# Designing a minibinder against an Eggerthellaceae VOC domain-containing protein

Our target is a VOC domain-containing protein from Eggerthellaceae.

Target sequence: MAAPCVEHVAVRVRDFEAALAFFTDVMGMEITLADPASGESPLNQAWVGGIQLQRDEAGSGDYSGDVSHIGLVADDVDALLEAVYAQRGVKQAEGKPRNWFVTPFGLTIEVNGRQ

Starting minibinder: SRKEKVIDALKEFPEIKSVDEKALEKSDHLIAFLRKLKDGEYIYASYKVEEFEDGSVKVEIKSRFRIKN

Every structure and every effect on binding described here comes from computation, not from experiment.

## 1. H29R and N69V

In the H29R/N69V mutant, the binder's predicted hold on the target is weaker, so the starting design remains our incumbent, the best so far. Binder H29, on strand 1, rests against target helix residues E17, A18 and A21, while the binder's terminal N69 only grazes A34, P36 and A37. The mutant cannot be placed reliably. Arginine may be too long for that helix face, but we cannot separate the two substitutions.

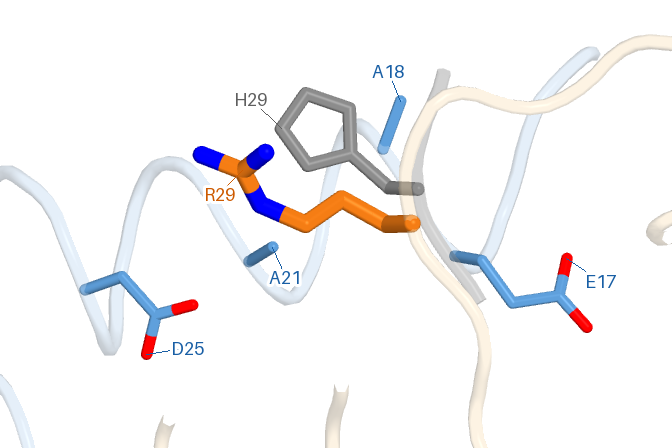
H29R beside target E17, A18, A21 and D25, with the old side chain gray, the new one orange and target residues blue. Dashes in these pictures mark polar contacts in a single prediction; some don't hold up in repeat predictions, and the text doesn't count them.

## 2. S18N and H29L

When we introduce S18N and H29L into the incumbent, predicted binding declines. Binder loop residue S18 only brushes target E40 and S41, whereas H29 lies against the helix. Perhaps leucine lacks a useful polarity there, but with two changes and no dependable complex, that is a guess. Neither is kept.

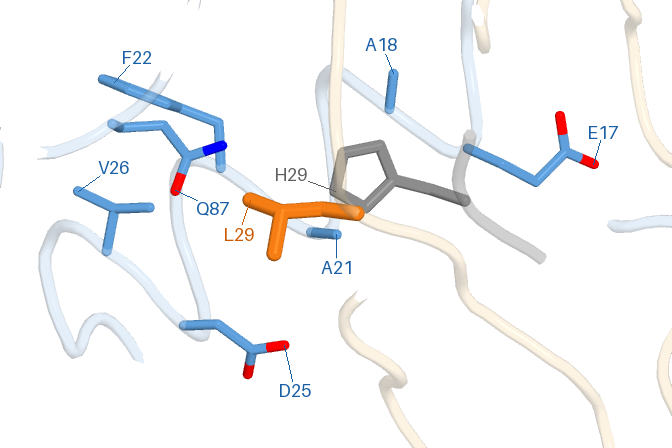
H29L with nearby target residues, including E17, A18, A21 and D25.

## 3. K62E

Here K62E lowers predicted binding and is dropped. Binder K62, on strand 3, sits at the fringe of target D25. The mutant's position is uncertain, but a negative charge beside an aspartate plausibly turns attraction into repulsion. Remember that charges interact even without close packing.

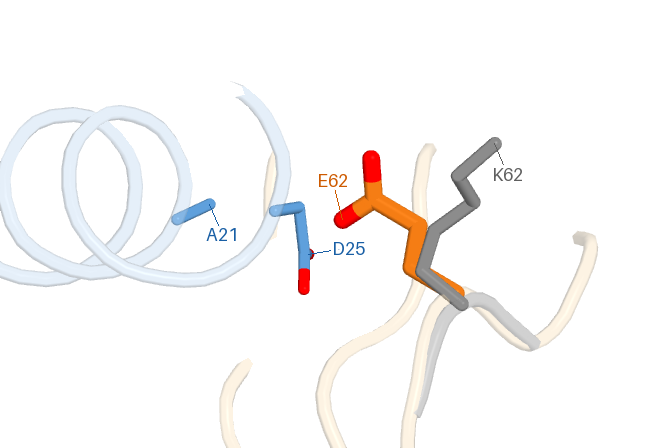
K62E beside target A21 and D25.

## 4. S46R and I67Y

Together, S46R and I67Y make modelled binding weaker, so the incumbent stays. Binder S46, on strand 2, hydrogen-bonds to target D25, and binder I67, on strand 3, leans on target A34. Both replacements are bulkier and could crowd the interface, though no trustworthy arrangement emerges to confirm that.

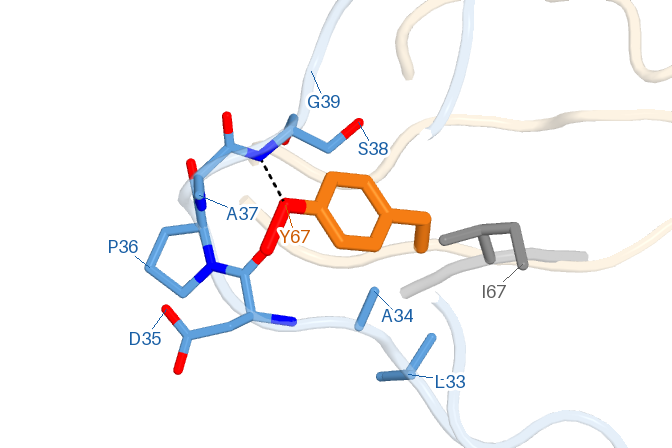
I67Y alongside the target stretch from L33 to G39.

## 5. Y42A and S63E

The Y42A/S63E mutant is expected to bind less avidly than the incumbent, and we leave it behind. Binder Y42, on strand 2, hydrogen-bonds to the backbone of target A37 and covers S38 and G39. Binder S63, on strand 3, hydrogen-bonds to target D25. The new contacts are unresolved, but losing the ring or pointing an acid at D25 could each be costly.

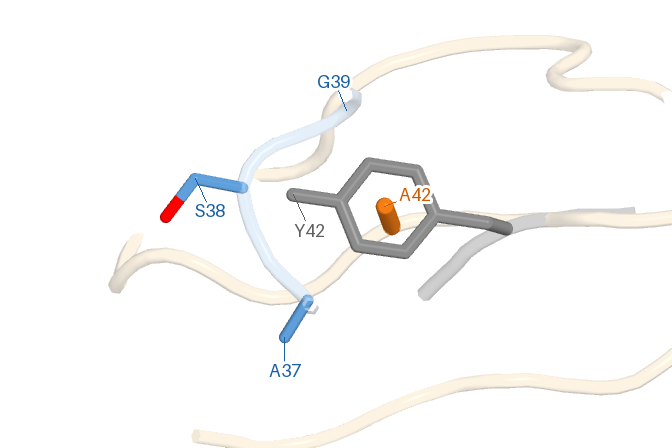
Y42A beside target A37, S38 and G39.

## 6. L30E and N69L

Next we assess L30E with N69L, and this mutant is predicted to bind less strongly than the incumbent. Binder L30, on strand 1, hardly reaches target E17, and N69 is similarly peripheral. With no settled placement for the mutant, these faint contacts do not explain the loss. We keep neither substitution.

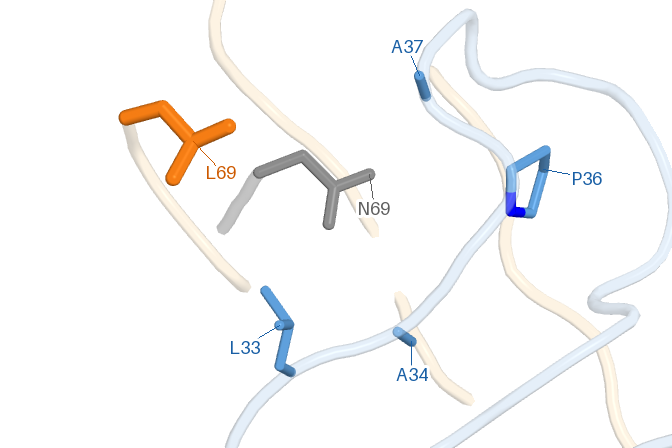
N69L, overlaid on the earlier design's pose, near target L33, A34, P36 and A37.

## 7. F33Q

In the F33Q mutant, the binder's computed grip is weaker, so phenylalanine stays. Binder F33, on strand 1, lies against target E40. We cannot say where glutamine settles, but a flexible polar amide may be a poor replacement for the ring's broad packing surface.

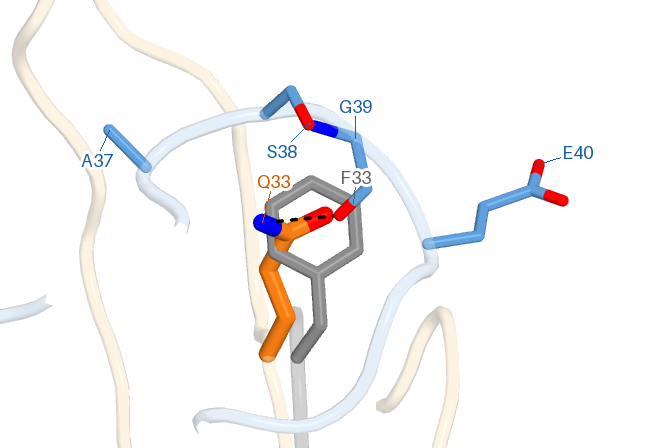
F33Q beside target A37, S38, G39 and E40.

## 8. F33M

When F33M enters the incumbent, predicted binding holds roughly steady. Methionine meets target G39 instead of E40, and elsewhere binder F65 loses contact with target L43. Apparently a long nonpolar side chain can stand in for the ring. Without a clear gain, the incumbent remains.

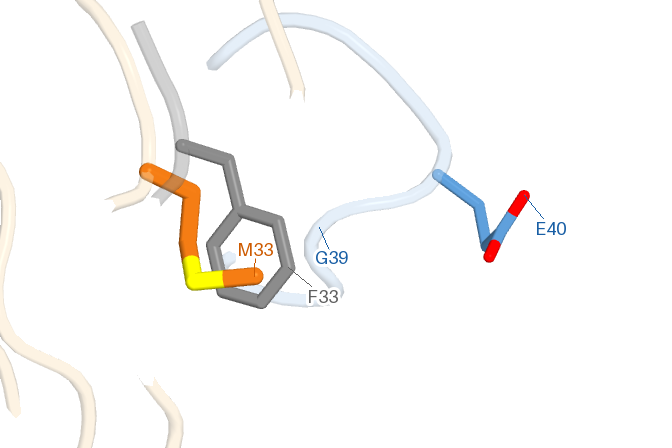
F33M beside target G39 and E40.

## 9. Y42Q and S63L

Here Y42Q and S63L lower modelled binding and are set aside. They remove the binder's tyrosine from target A37 to G39 and its serine from target D25. Leucine's side chain cannot hydrogen-bond, and glutamine offers no ring. Either might matter, and the complex is too uncertain to tell us more.

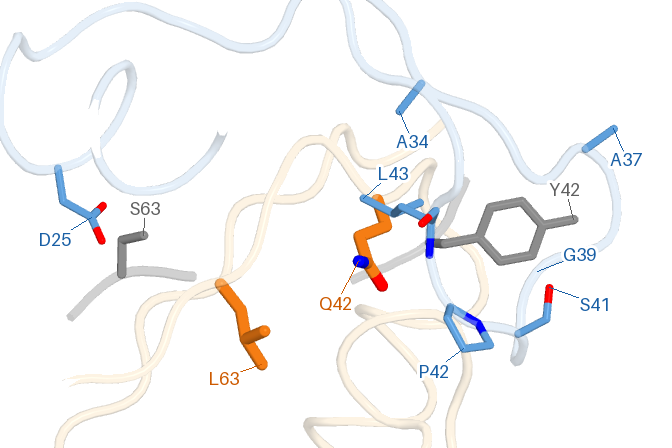
Y42Q and S63L, overlaid on the earlier design's pose, with target residues including D25, A37, G39 and L43.

## 10. F33L and S46R

F33L with S46R makes predicted binding weaker, leaving the incumbent in place. At stake are the binder's ring against target E40 and its hydrogen bond to target D25. Again, no reliable geometry emerges. Both mutants containing S46R have lost ground, which casts suspicion on arginine despite its complementary charge, but neither isolates it.

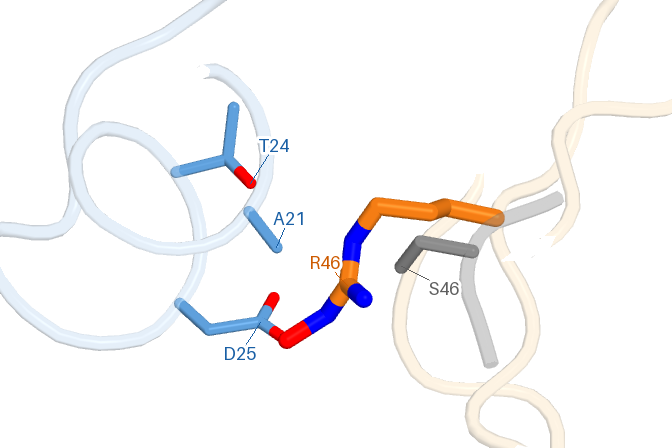
S46R beside target A21, T24 and D25.

## 11. D20I

The D20I mutant is predicted to bind less avidly than the incumbent and is not kept. Binder D20, in a loop, touches target P42 and sits near two like charges, target E17 and E57. You might expect removing its charge to help. The mutant's placement is unclear, but a branched, greasy side chain probably suits these polar surroundings poorly.

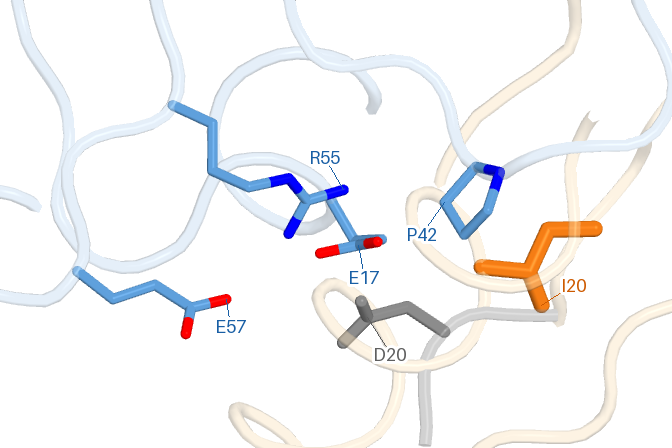
D20I, overlaid on the earlier design's pose, among target E17, P42, R55 and E57.

## 12. H29N

Turning to H29N, we find computed binding about as strong as the incumbent's. Asparagine meets the same target residues as histidine: E17, A18 and A21. That suggests a compact polar side chain is enough, consistent with the losses in the arginine and leucine double mutants. Histidine stays.

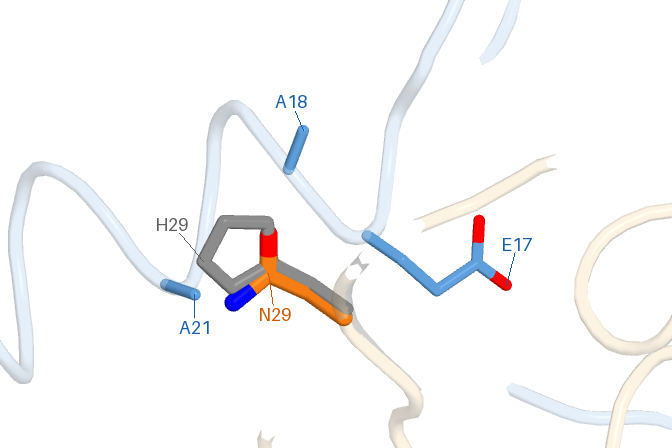
H29N beside target E17, A18 and A21.

## 13. K26N

In the K26N mutant, the binder's predicted hold is far stronger, and we have a new incumbent. Binder K26, on helix 2, has no lasting target contact, and asparagine only skims target D15. Elsewhere, binder D20 gains packing against target R55. The binder may be seated a little differently, but these modest changes do not explain so large a gain.

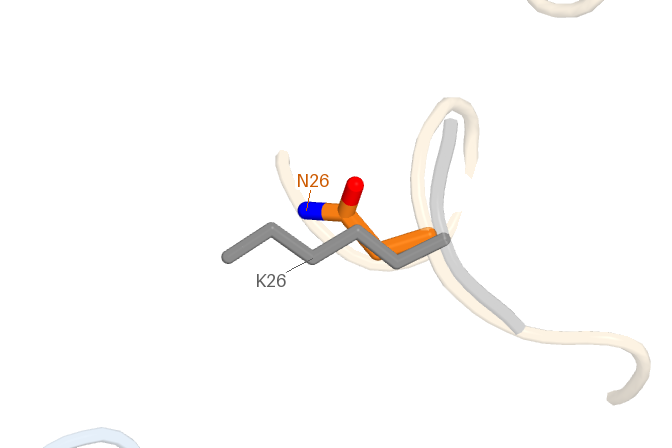
K26N, with no target residue close enough to be drawn.

## 14. D8E and F33Y

When D8E and F33Y join K26N, predicted binding improves, and both carry forward. Binder position 8, on helix 1, makes no persistent target contact before or after. Binder Y33 keeps target E40 and adds G39. Nearby, binder Y42 gains a hydrogen bond to the backbone of target S38, while binder Y44 packs against target G39 and bonds to its backbone.

Tyrosine preserves the ring and adds a hydroxyl, which seems well suited to an exposed loop. Still, the credit belongs to the pair, since neither is tested alone.

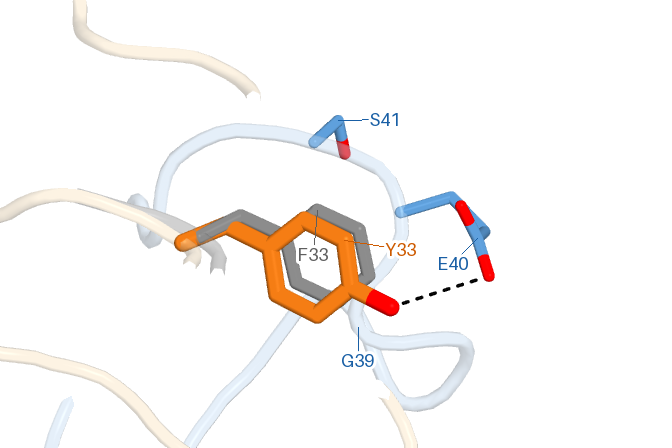
F33Y beside target G39, E40 and S41.

## 15. I67V

Here I67V sharply lowers predicted binding, so isoleucine stays. In the incumbent, binder I67 contacts target I31 and A34. Valine keeps A34 and picks up A37 but loses I31. Binder Y42 and N69 also lose hydrogen bonds to the target backbone at S38 and A34, and binder Y44 stops packing against target G39. The reach of one extra carbon seems to steady this whole edge.

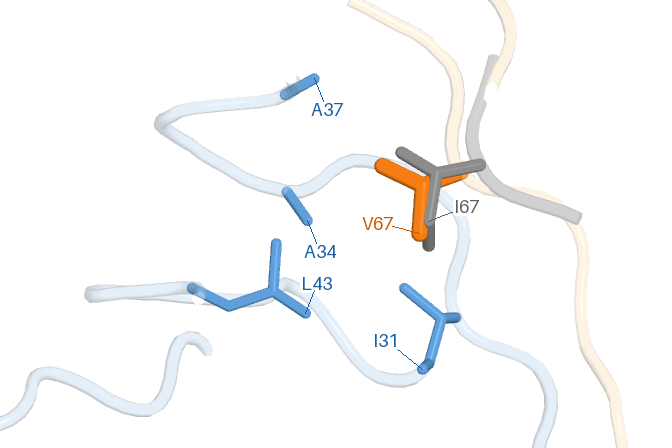
I67V among target I31, A34, A37 and L43.

## 16. D20N

D20N makes modelled binding stronger and joins the incumbent. By now binder D20 has a salt bridge to target R55, yet it still sits near the acidic E17 and E57. Asparagine gives up R55, keeps P42 and hydrogen-bonds to E17. Compare D20I: the likely lesson is to remove the charge while keeping size and polarity.

Contacts along the target loop shift too. Binder S18 bonds to the backbone of G39, binder Y33 trades E40 for S38, and binder Y44 gains A37, while binder Y42 loses its S38 hydrogen bond and G39 packing.

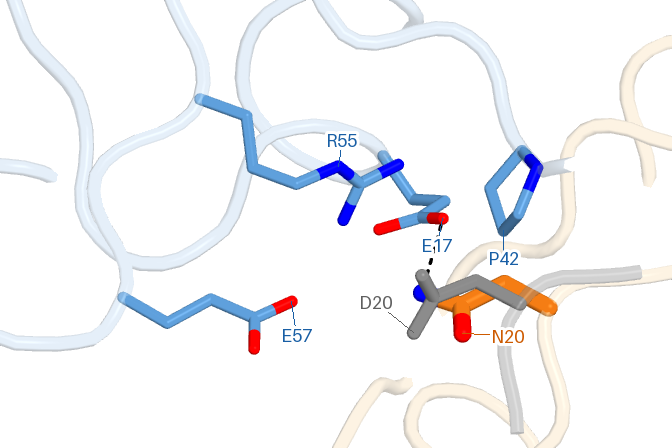
D20N among target E17, P42, R55 and E57.

## 17. I31K

The I31K mutant is expected to bind far less avidly than the incumbent, and it is dropped. The binder's own I31, on strand 1, nestles against target E17 and L20. Lysine could in principle pair with E17, but no credible complex results. Most likely it sacrifices nonpolar packing and pushes a charge against leucine.

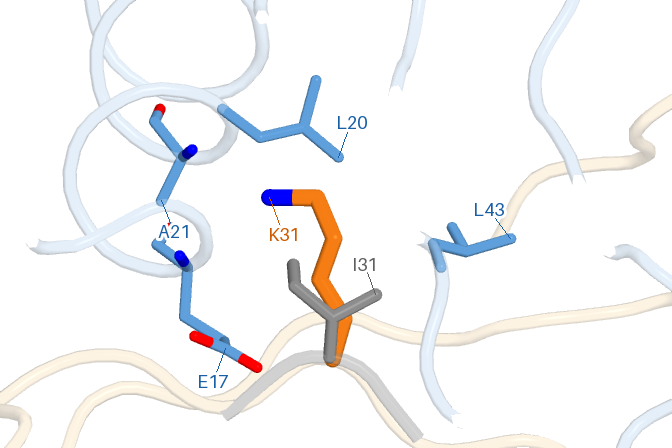
I31K, overlaid on the earlier design's pose, near target E17, L20, A21 and L43.

## 18. A23H and S46I

We assess A23H with S46I, and the mutant is predicted to bind far less strongly than the incumbent. Binder A23, on helix 2, sits against target E17, and binder S46 offers its hydroxyl to target D25. The mutant's geometry is unresolved. Histidine may crowd the first site, and isoleucine cannot supply the hydrogen bond at the second. Neither is kept.

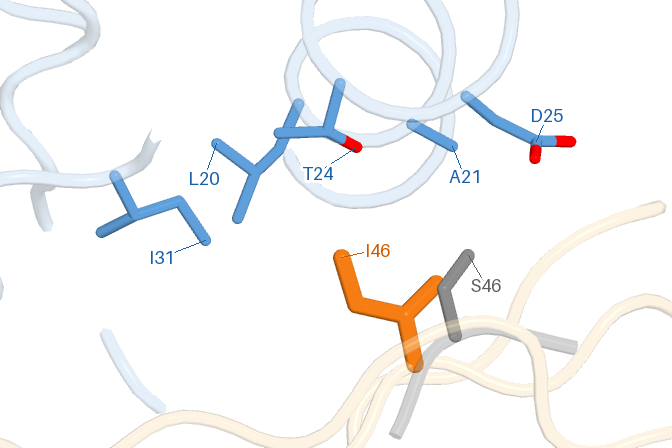
S46I among target L20, A21, T24, D25 and I31.

## What this target wants from a binder

The best design carries D8E, D20N, K26N and F33Y. It is predicted to bind far better than the start, with a confidently modelled interface.

Final sequence: SRKEKVIEALKEFPEIKSVNEKALENSDHLIAYLRKLKDGEYIYASYKVEEFEDGSVKVEIKSRFRIKN

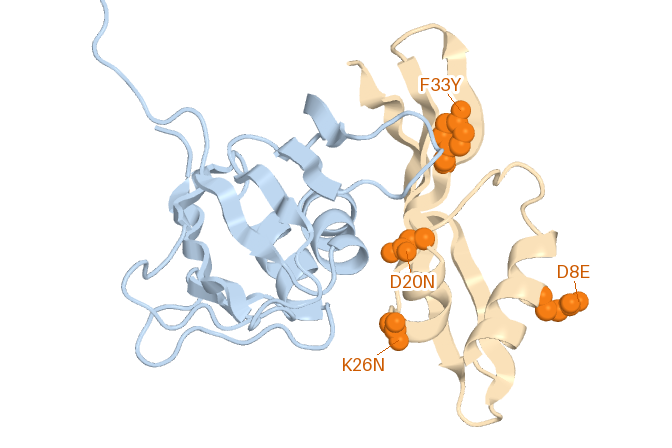
The whole final complex, with the target pale blue, the binder pale orange and side chains that differ from the start as orange spheres.

Against the target's acidic residues, the predictions mostly favor compact, neutral hydrogen-bond donors: binder N20 for E17, S27 for D15, and S46 and S63 for D25. Binder K22 forms a salt bridge with target E57, and binder K62 rests on D25. Histidine or asparagine serves at binder position 29. Asparagine is strongly favored over lysine at 26, for reasons the contacts leave open.

They also favor keeping nonpolar packing intact, with binder I31 against target E17 and L20, binder F65 against target I31, and binder I67 against target A34 and L43. Binder tyrosines 33, 42 and 44 cover the target loop from A37 to G39, although the gain with Y33 comes paired with D8E.

The predictions argue against an acid at binder position 62, isoleucine at 20, glutamine at 33, valine at 67 and lysine at 31. Less certainly, because the evidence comes from double mutants, they discourage enlarging positions 23, 46 and 63 or removing the ring at 42. This surface is acidic, yet no mutant adding lysine or arginine improves predicted binding, so fit appears to matter at least as much as charge.